Engineer: This site on a putative quinol monooxygenase from Bacteroidota mixes greasy patches and charged side chains across helices and exposed strands. How does a nanobody satisfy both kinds of chemistry?

The target is: MPIYLTAVIKSKADYRDEVRETLLNLVTESRKEAACLQYDLYQDDTDPNVFVFQEIWESREALEEHNRQPYLRAFVASFDKLQHDPEVYLTQPIAKAA

The starting nanobody is: QVKLEESGGGSVQTGGSLRLTCAASGRRDGLLFTGWFRQAPGKEREFVSGIQYDGRVIGYADSVKGRFTISRDNAKNTVDLQMNSLKPEDTAIYYCAAYFVRIEPGRLIYDRYWGQGTQVTVSS

The two are predicted to dock like this:
Amino acid sequence: MPIYLTAVIKSKADYRDEVRETLLNLVTESRKEAACLQYDLYQDDTDPNVFVFQEIWESREALEEHNRQPYLRAFVASFDKLQHDPEVYLTQPIAKAA
Amino acid sequence: QVKLEESGGGSVQTGGSLRLTCAASGRRDGLLFTGWFRQAPGKEREFVSGIQYDGRVIGYADSVKGRFTISRDNAKNTVDLQMNSLKPEDTAIYYCAAYFVRIEPGRLIYDRYWGQGTQVTVSS
């Protein structure tokens, strides 16, 4: 059963460019994972320190494998550059597919 | 839960070497990495290096690349930081840390465990 994940990431102002580059690398590497169905990054249109991921994974096992990847763990090691830890929500679609 | 004990800190002159050891025990489920952070006087704590249980290094801070090497010994459950060519700027309290992730209903949560820290002082 697919896993839908939304993550909100708020960088400290002094680290915004470095954080953005880290997040873009996550997009590049995560999309290479065969079980990654969606991995999209957005920036808030008024606060440039705020970033949002919209992700879909084939399964819980796929998400667990993603969490084991070195590039994801390197991002986790950089959380001190964020205003706080990312807010990560595991969700389900509630609107029926057309 | 998780216990982390650092050893190997001390005082050394510029250009010297030290080896820090972190002995870990307890939980391993959800472990992302074990590694080292440091905090110099008047500064925020910063990442130095981390290593996965399978031995892959997750990274080094730019300021220590080429001088510091992280390694682990799974039989002893230790993580070492070999620090060569030390500079006065490396003076800090070095903390061993272990980062975990857990999946709860509707949420993904990150947990951290910290050692007590060990002082490294590099004199001119």

Analyst: We can judge that edit by edit, numbering sequentially along each chain rather than by an antibody scheme. Every structure and binding change here is a computational prediction, not an observation.

Engineer: Imagine the start with Phe33Met in CDR1 and Tyr110Val in CDR3. How would affinity compare?

Analyst: Predicted affinity is far lower. Both original rings lie against the target's Val76, with Phe33 also reaching its Ala77 and Tyr110 its Phe79. The variant has no reliable pose; losing two aromatics probably strips too much hydrophobic cover.

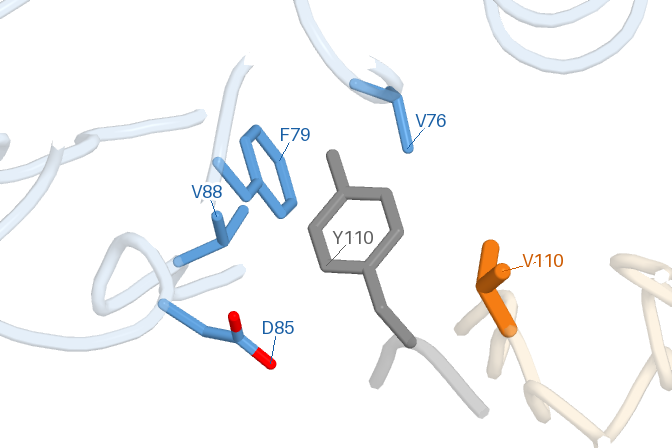
Tyr110Val, overlaid on the earlier pose near Val76 and Phe79, with the old side chain gray, the new orange and target residues blue. In every panel, a dashed line is a polar contact in that particular model; only those that persist from model to model count as bonds in the text.

Engineer: Before I order Tyr99Val with Leu108Phe, both in CDR3, do they hurt?

Analyst: Yes, predicted binding suffers badly. Tyr99 touches the target's Val76, while Leu108 packs and pairs backbones with its Val88. No dependable pose emerges, and either edit could be responsible.

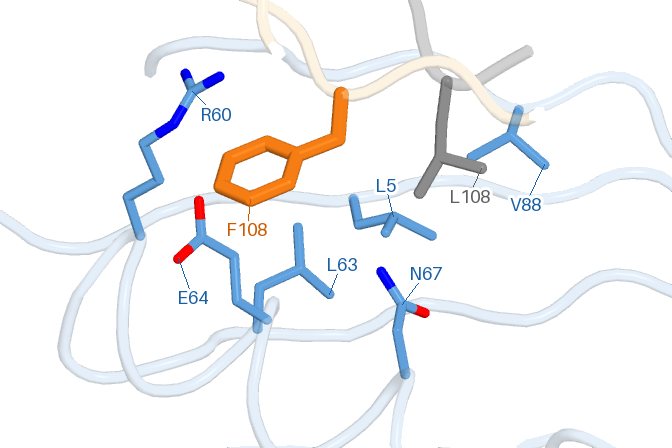
Leu108Phe, overlaid on the earlier pose near the target's Leu63 and Val88.

Engineer: Would Gly106Phe in CDR3 improve our hit?

Analyst: No, it is predicted to be a lateral move. The backbone hydrogen bond to the target's Leu90 persists, and the ring adds no contact.

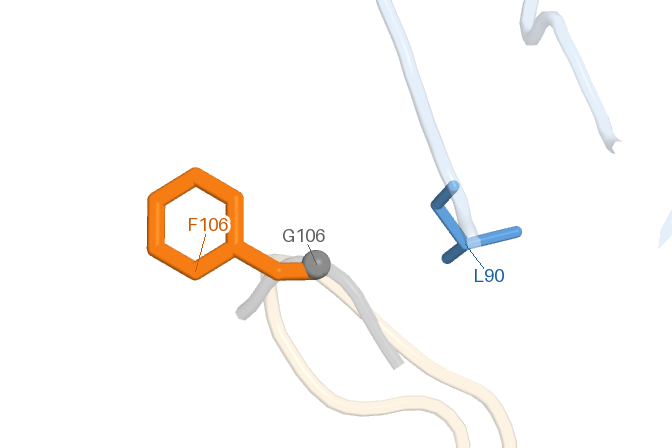
Gly106Phe beside the target's Leu90.

Engineer: Could Tyr99Pro with Tyr110Arg boost binding?

Analyst: No, modelled binding drops sharply. Both tyrosines rest on the target's Val76, and the variant finds no convincing placement. Proline may strain the loop, or arginine may bring charge into a greasy patch.

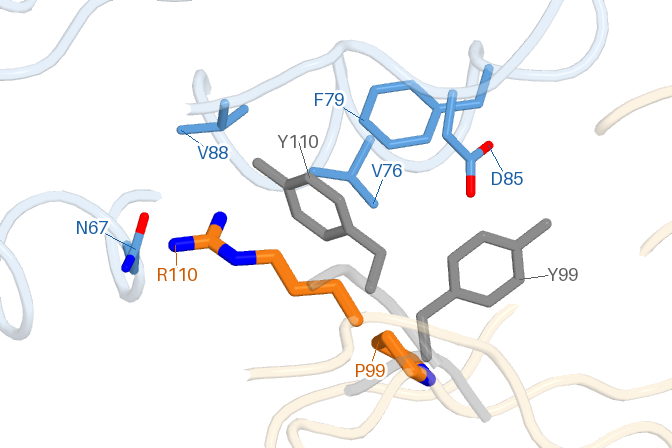
Tyr99Pro and Tyr110Arg, overlaid on the earlier pose near the target's Val76 and Phe79.

Engineer: Is Gly106Leu stronger or weaker than the running best?

Analyst: Neither, it is predicted to be about on par. Leucine keeps the same bond to the target's Leu90, suggesting this position works through its backbone. The start remains the running best.

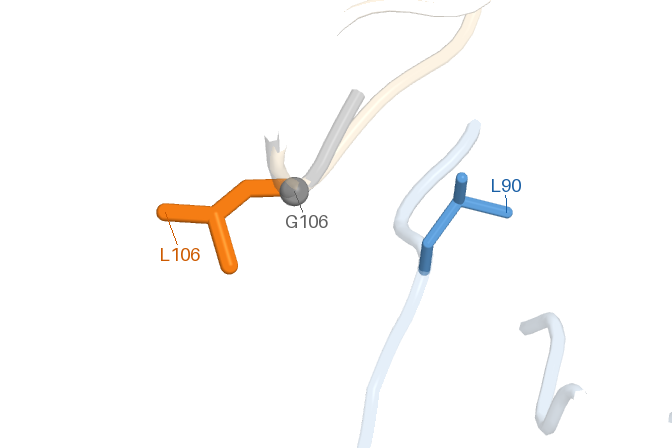
Gly106Leu beside the target's Leu90.

Engineer: Picture Gln52Pro in CDR2 with Tyr110Trp. Where does affinity land?

Analyst: Plainly higher in the prediction, and both edits carry forward. Pro52 meets the target's Arg73 as glutamine does. Trp110 keeps the target's Val76 and Phe79 and adds its Pro86 and Val88, although binder Leu108 loses its backbone bond. The broader ring plausibly helps, but the edits are not separated.

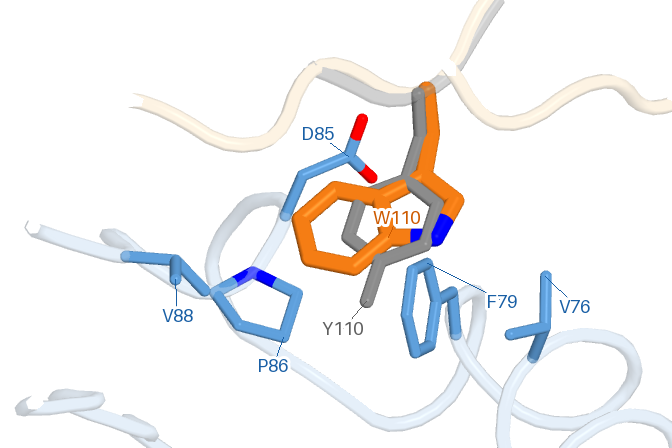
Tyr110Trp among the target's Val76, Phe79, Pro86 and Val88.

Engineer: Would Phe33Trp with Ile103Trp in CDR3 do harm?

Analyst: Yes, a large predicted loss. In the running best, Phe33 sits on the target's Ala77 and Ile103 on its Arg60. The variant cannot be placed confidently, perhaps because one or both tryptophans are too bulky.

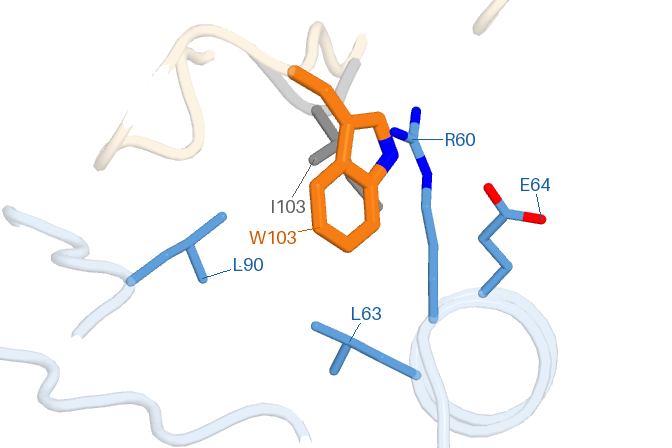
Ile103Trp near the target's Arg60, Leu63 and Glu64.

Engineer: Would switching to Leu32Tyr and Phe33Leu, both in CDR1, be an improvement?

Analyst: No, a major predicted setback. Tyr32 trades a backbone hydrogen bond to the target's Arg73 for a bond to its Asn67 backbone, and Leu33 still touches its Ala77. Binder Asp54 gains a salt bridge to Arg73, but Trp110 loses the target's Pro86 and Val88. That lost packing may outweigh the new polar contacts.

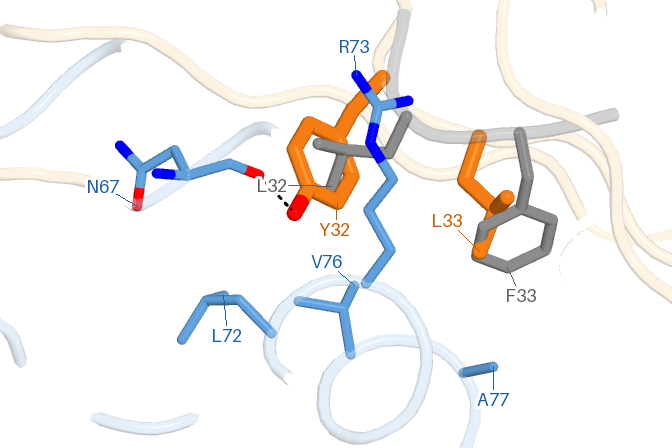
Leu32Tyr and Phe33Leu near the target's Asn67, Arg73, Val76 and Ala77.

Engineer: Might Leu32Pro with Tyr99Met strengthen binding?

Analyst: No, computed binding falls steeply, with no trustworthy pose. Leu32 packs against the target's Arg73 and Val76, and Tyr99 shares Val76. Proline restricts the backbone and lacks an amide hydrogen, which could disrupt position 32's bond to Arg73, though Met99 may contribute.

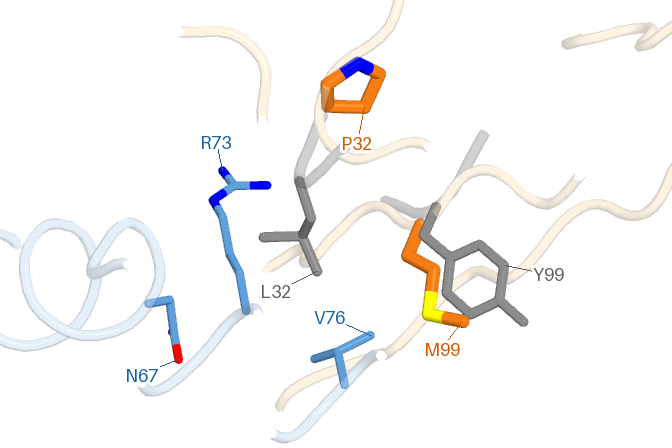
Leu32Pro and Tyr99Met near the target's Arg73 and Val76.

Engineer: Is Pro52Gln with Leu108Val stronger or weaker?

Analyst: Predicted stronger, and it becomes the running best. Restored Gln52 keeps the target's Arg73, adds its Pro70 and hydrogen-bonds to its Arg68 backbone, as binder Arg56 now does. Val108 still packs on the target's Val88. Elsewhere, binder Glu44 switches from the target's Lys12 to its Tyr15, Ile103 leaves its Arg60, and Gly106 loses its Leu90 bond. Glutamine's amide may help, but neither edit can claim the gain alone.

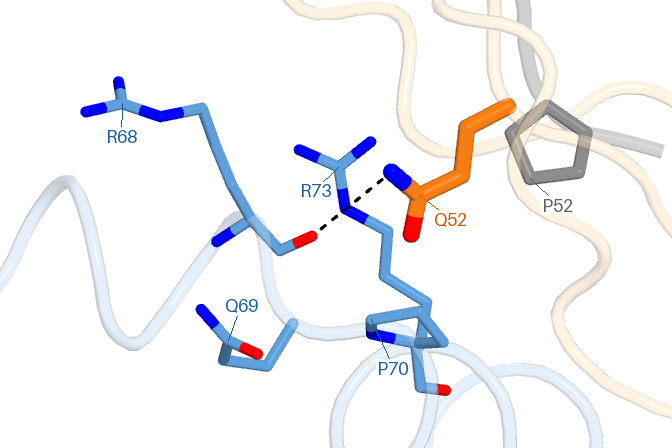
Pro52Gln near the target's Arg68, Pro70 and Arg73.

Engineer: Suppose the only difference is Tyr99Ala. How does affinity compare?

Analyst: Modelled affinity is plainly higher, so Ala99 stays. It only grazes the target's Val76, where tyrosine packs, and binder Phe33 regains that contact. Binder Glu44 returns to the target's Lys12 and Gln52 hydrogen-bonds to its Arg73, while the bonds to its Tyr15 and Arg68 disappear. Removing bulk seemingly lets the neighbors settle.

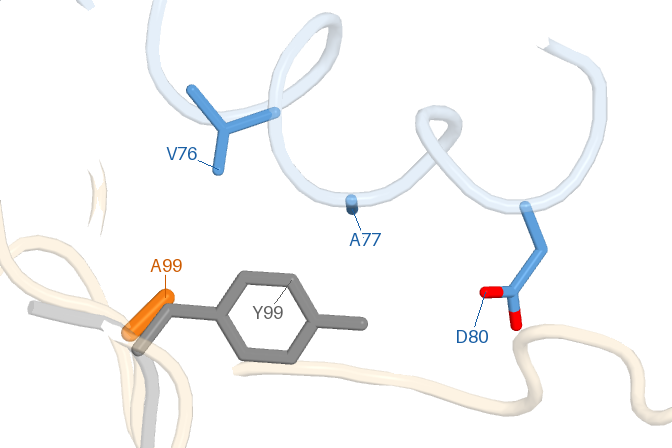
Tyr99Ala near the target's Val76, Ala77 and Asp80.

Engineer: If I order Ile58Gln in CDR2 with Ile103Tyr, does binding suffer?

Analyst: Yes, severely, by prediction. Ile58 leans on the target's Arg73, and Ile103 now nestles against its Arg60, Leu63 and Glu64. No credible pose remains. Those long charged side chains have hydrocarbon stems that may suit compact, nonpolar partners.

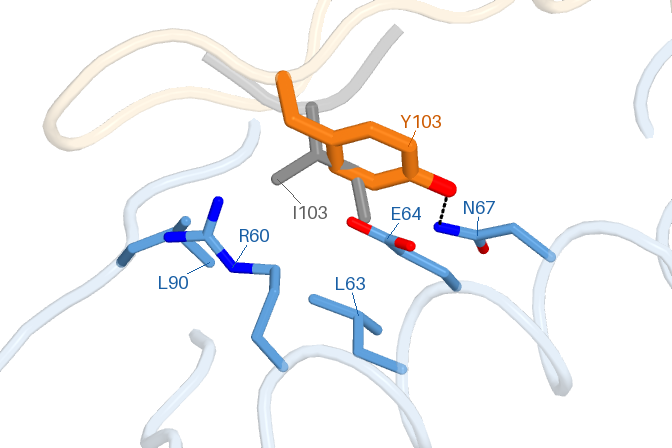
Ile103Tyr near the target's Arg60, Leu63 and Glu64.

Engineer: Would Trp110Phe with Arg112Lys, both in CDR3, be a step up?

Analyst: No, a big predicted step down, without a reliable pose. Trp110 spans the target's patch from Val76 to Val88, and Arg112 forms a salt bridge with its Asp85. Phenylalanine covers less, and lysine keeps the charge but not arginine's hydrogen-bonding geometry; either might matter.

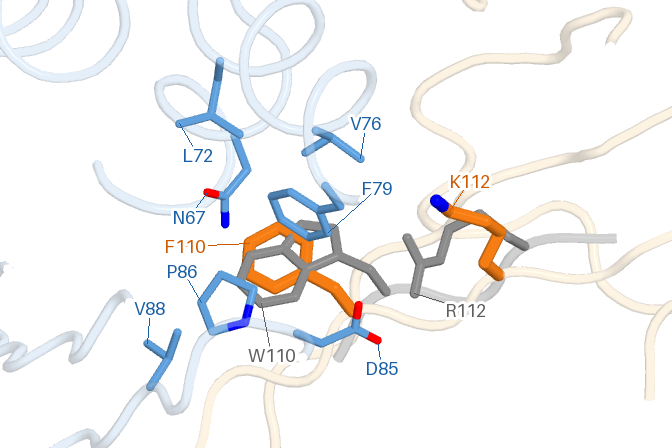
Trp110Phe and Arg112Lys near the target's Phe79, Asp85, Pro86 and Val88.

Engineer: Could Phe33Val tighten binding?

Analyst: No, expected binding is much weaker, and placement becomes uncertain. Phe33 covers the target's Val76 and Ala77, and valine is probably too short to do so. This lone edit isolates the value of Phe33.

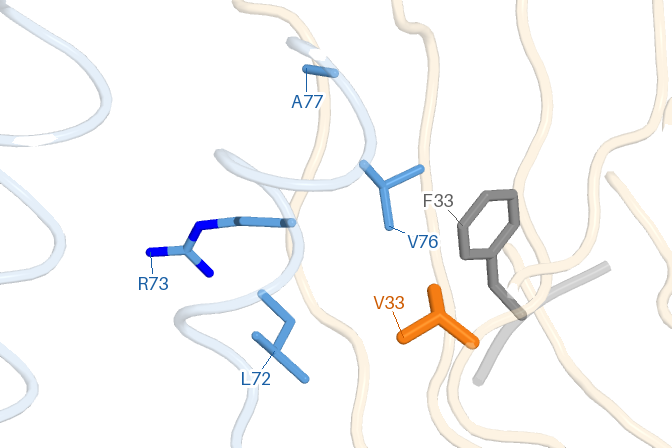
Phe33Val near the target's Val76 and Ala77.

Engineer: Stronger or weaker with Leu32Ile and Val108Ile?

Analyst: Far weaker in the prediction, with no settled pose. Leu32 contacts the target's Arg73 and Val76, and Val108 its Val88. Both edits preserve hydrophobicity, so shape may matter, but the contacts do not explain so large a loss.

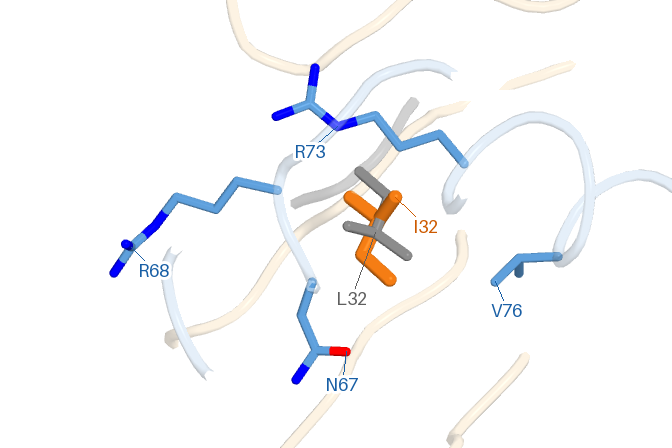
Leu32Ile near the target's Asn67, Arg73 and Val76.

Engineer: Take the running best with only Ile58Gly. What happens to affinity?

Analyst: Computed affinity is far lower, with no dependable pose. Glycine removes the side chain resting on the target's Arg73 and may also loosen the binder's backbone.

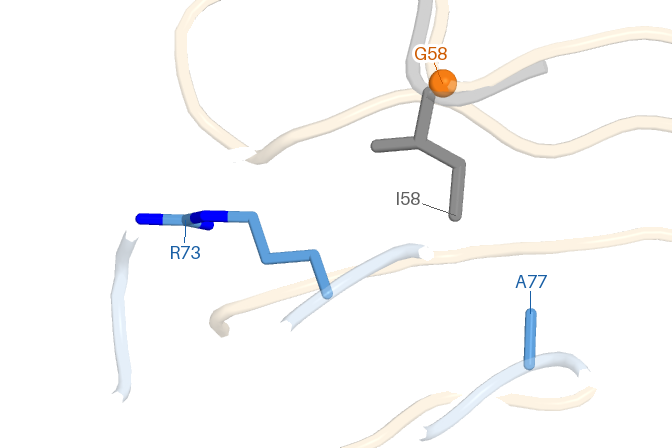
Ile58Gly, overlaid on the earlier pose near the target's Arg73 and Ala77.

Engineer: Do Ala99Tyr and Arg112Asn hurt?

Analyst: Yes, predicted binding suffers greatly, and no convincing pose appears. Tyrosine restores bulk beside the target's Val76, while neutral asparagine cannot keep the salt bridge to its Asp85. Their shares cannot be separated.

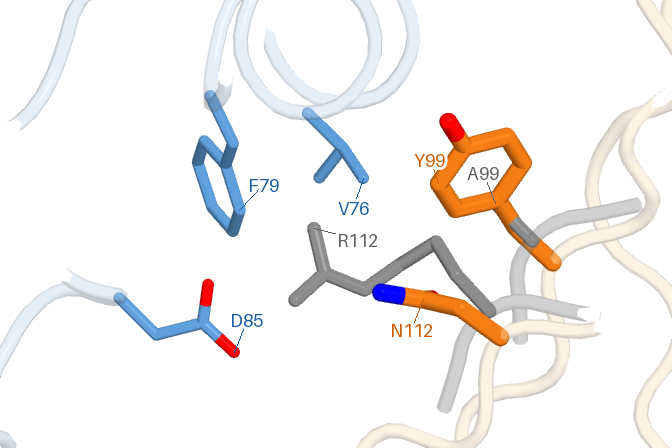
Ala99Tyr and Arg112Asn, overlaid on the earlier pose near the target's Val76 and Asp85.

Engineer: Which design is best overall?

Analyst: The one carrying Tyr99Ala, Leu108Val and Tyr110Trp, with Gln52 restored. It is predicted to bind far better than the start, through a confidently modelled interface.

Its sequence is: QVKLEESGGGSVQTGGSLRLTCAASGRRDGLLFTGWFRQAPGKEREFVSGIQYDGRVIGYADSVKGRFTISRDNAKNTVDLQMNSLKPEDTAIYYCAAAFVRIEPGRVIWDRYWGQGTQVTVSS

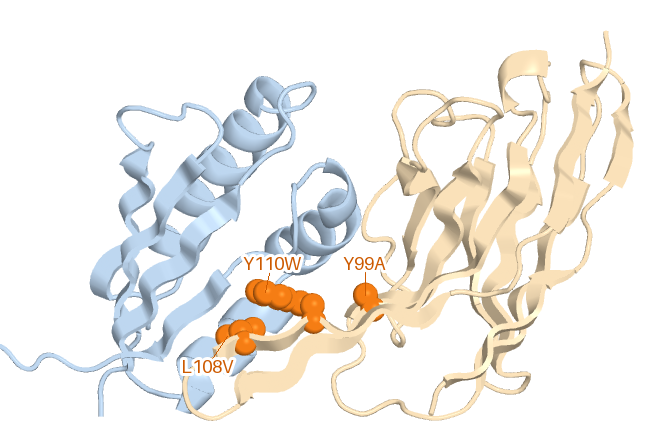
The final complex, target pale blue and binder pale orange, with side chains that differ from the start as orange spheres.

Engineer: So what does this target want?

Analyst: The predictions favor hydrophobic cover around the target's Val76, from binder Leu32, Phe33 and Trp110, with a small residue at 99. Trp110 extends toward the target's Val88, alongside Val108. The target's Arg73 takes packing from binder Leu32 and Ile58 and a hydrogen bond from Gln52, while binder Ile103 suits the helix around the target's Leu63.

Salt bridges complete the modelled interface: binder Glu44, Arg45 and Arg112 pair with the target's Lys12, Asp80 and Asp85, respectively. Binder position 106 contributes through its backbone and gains nothing from the side chains tried.

Avoid shrinking Phe33 or Ile58, the clearest lessons from single edits. Paired edits also caution against replacing Leu32 or Arg112, placing aromatics at 103, or making 110 smaller or charged.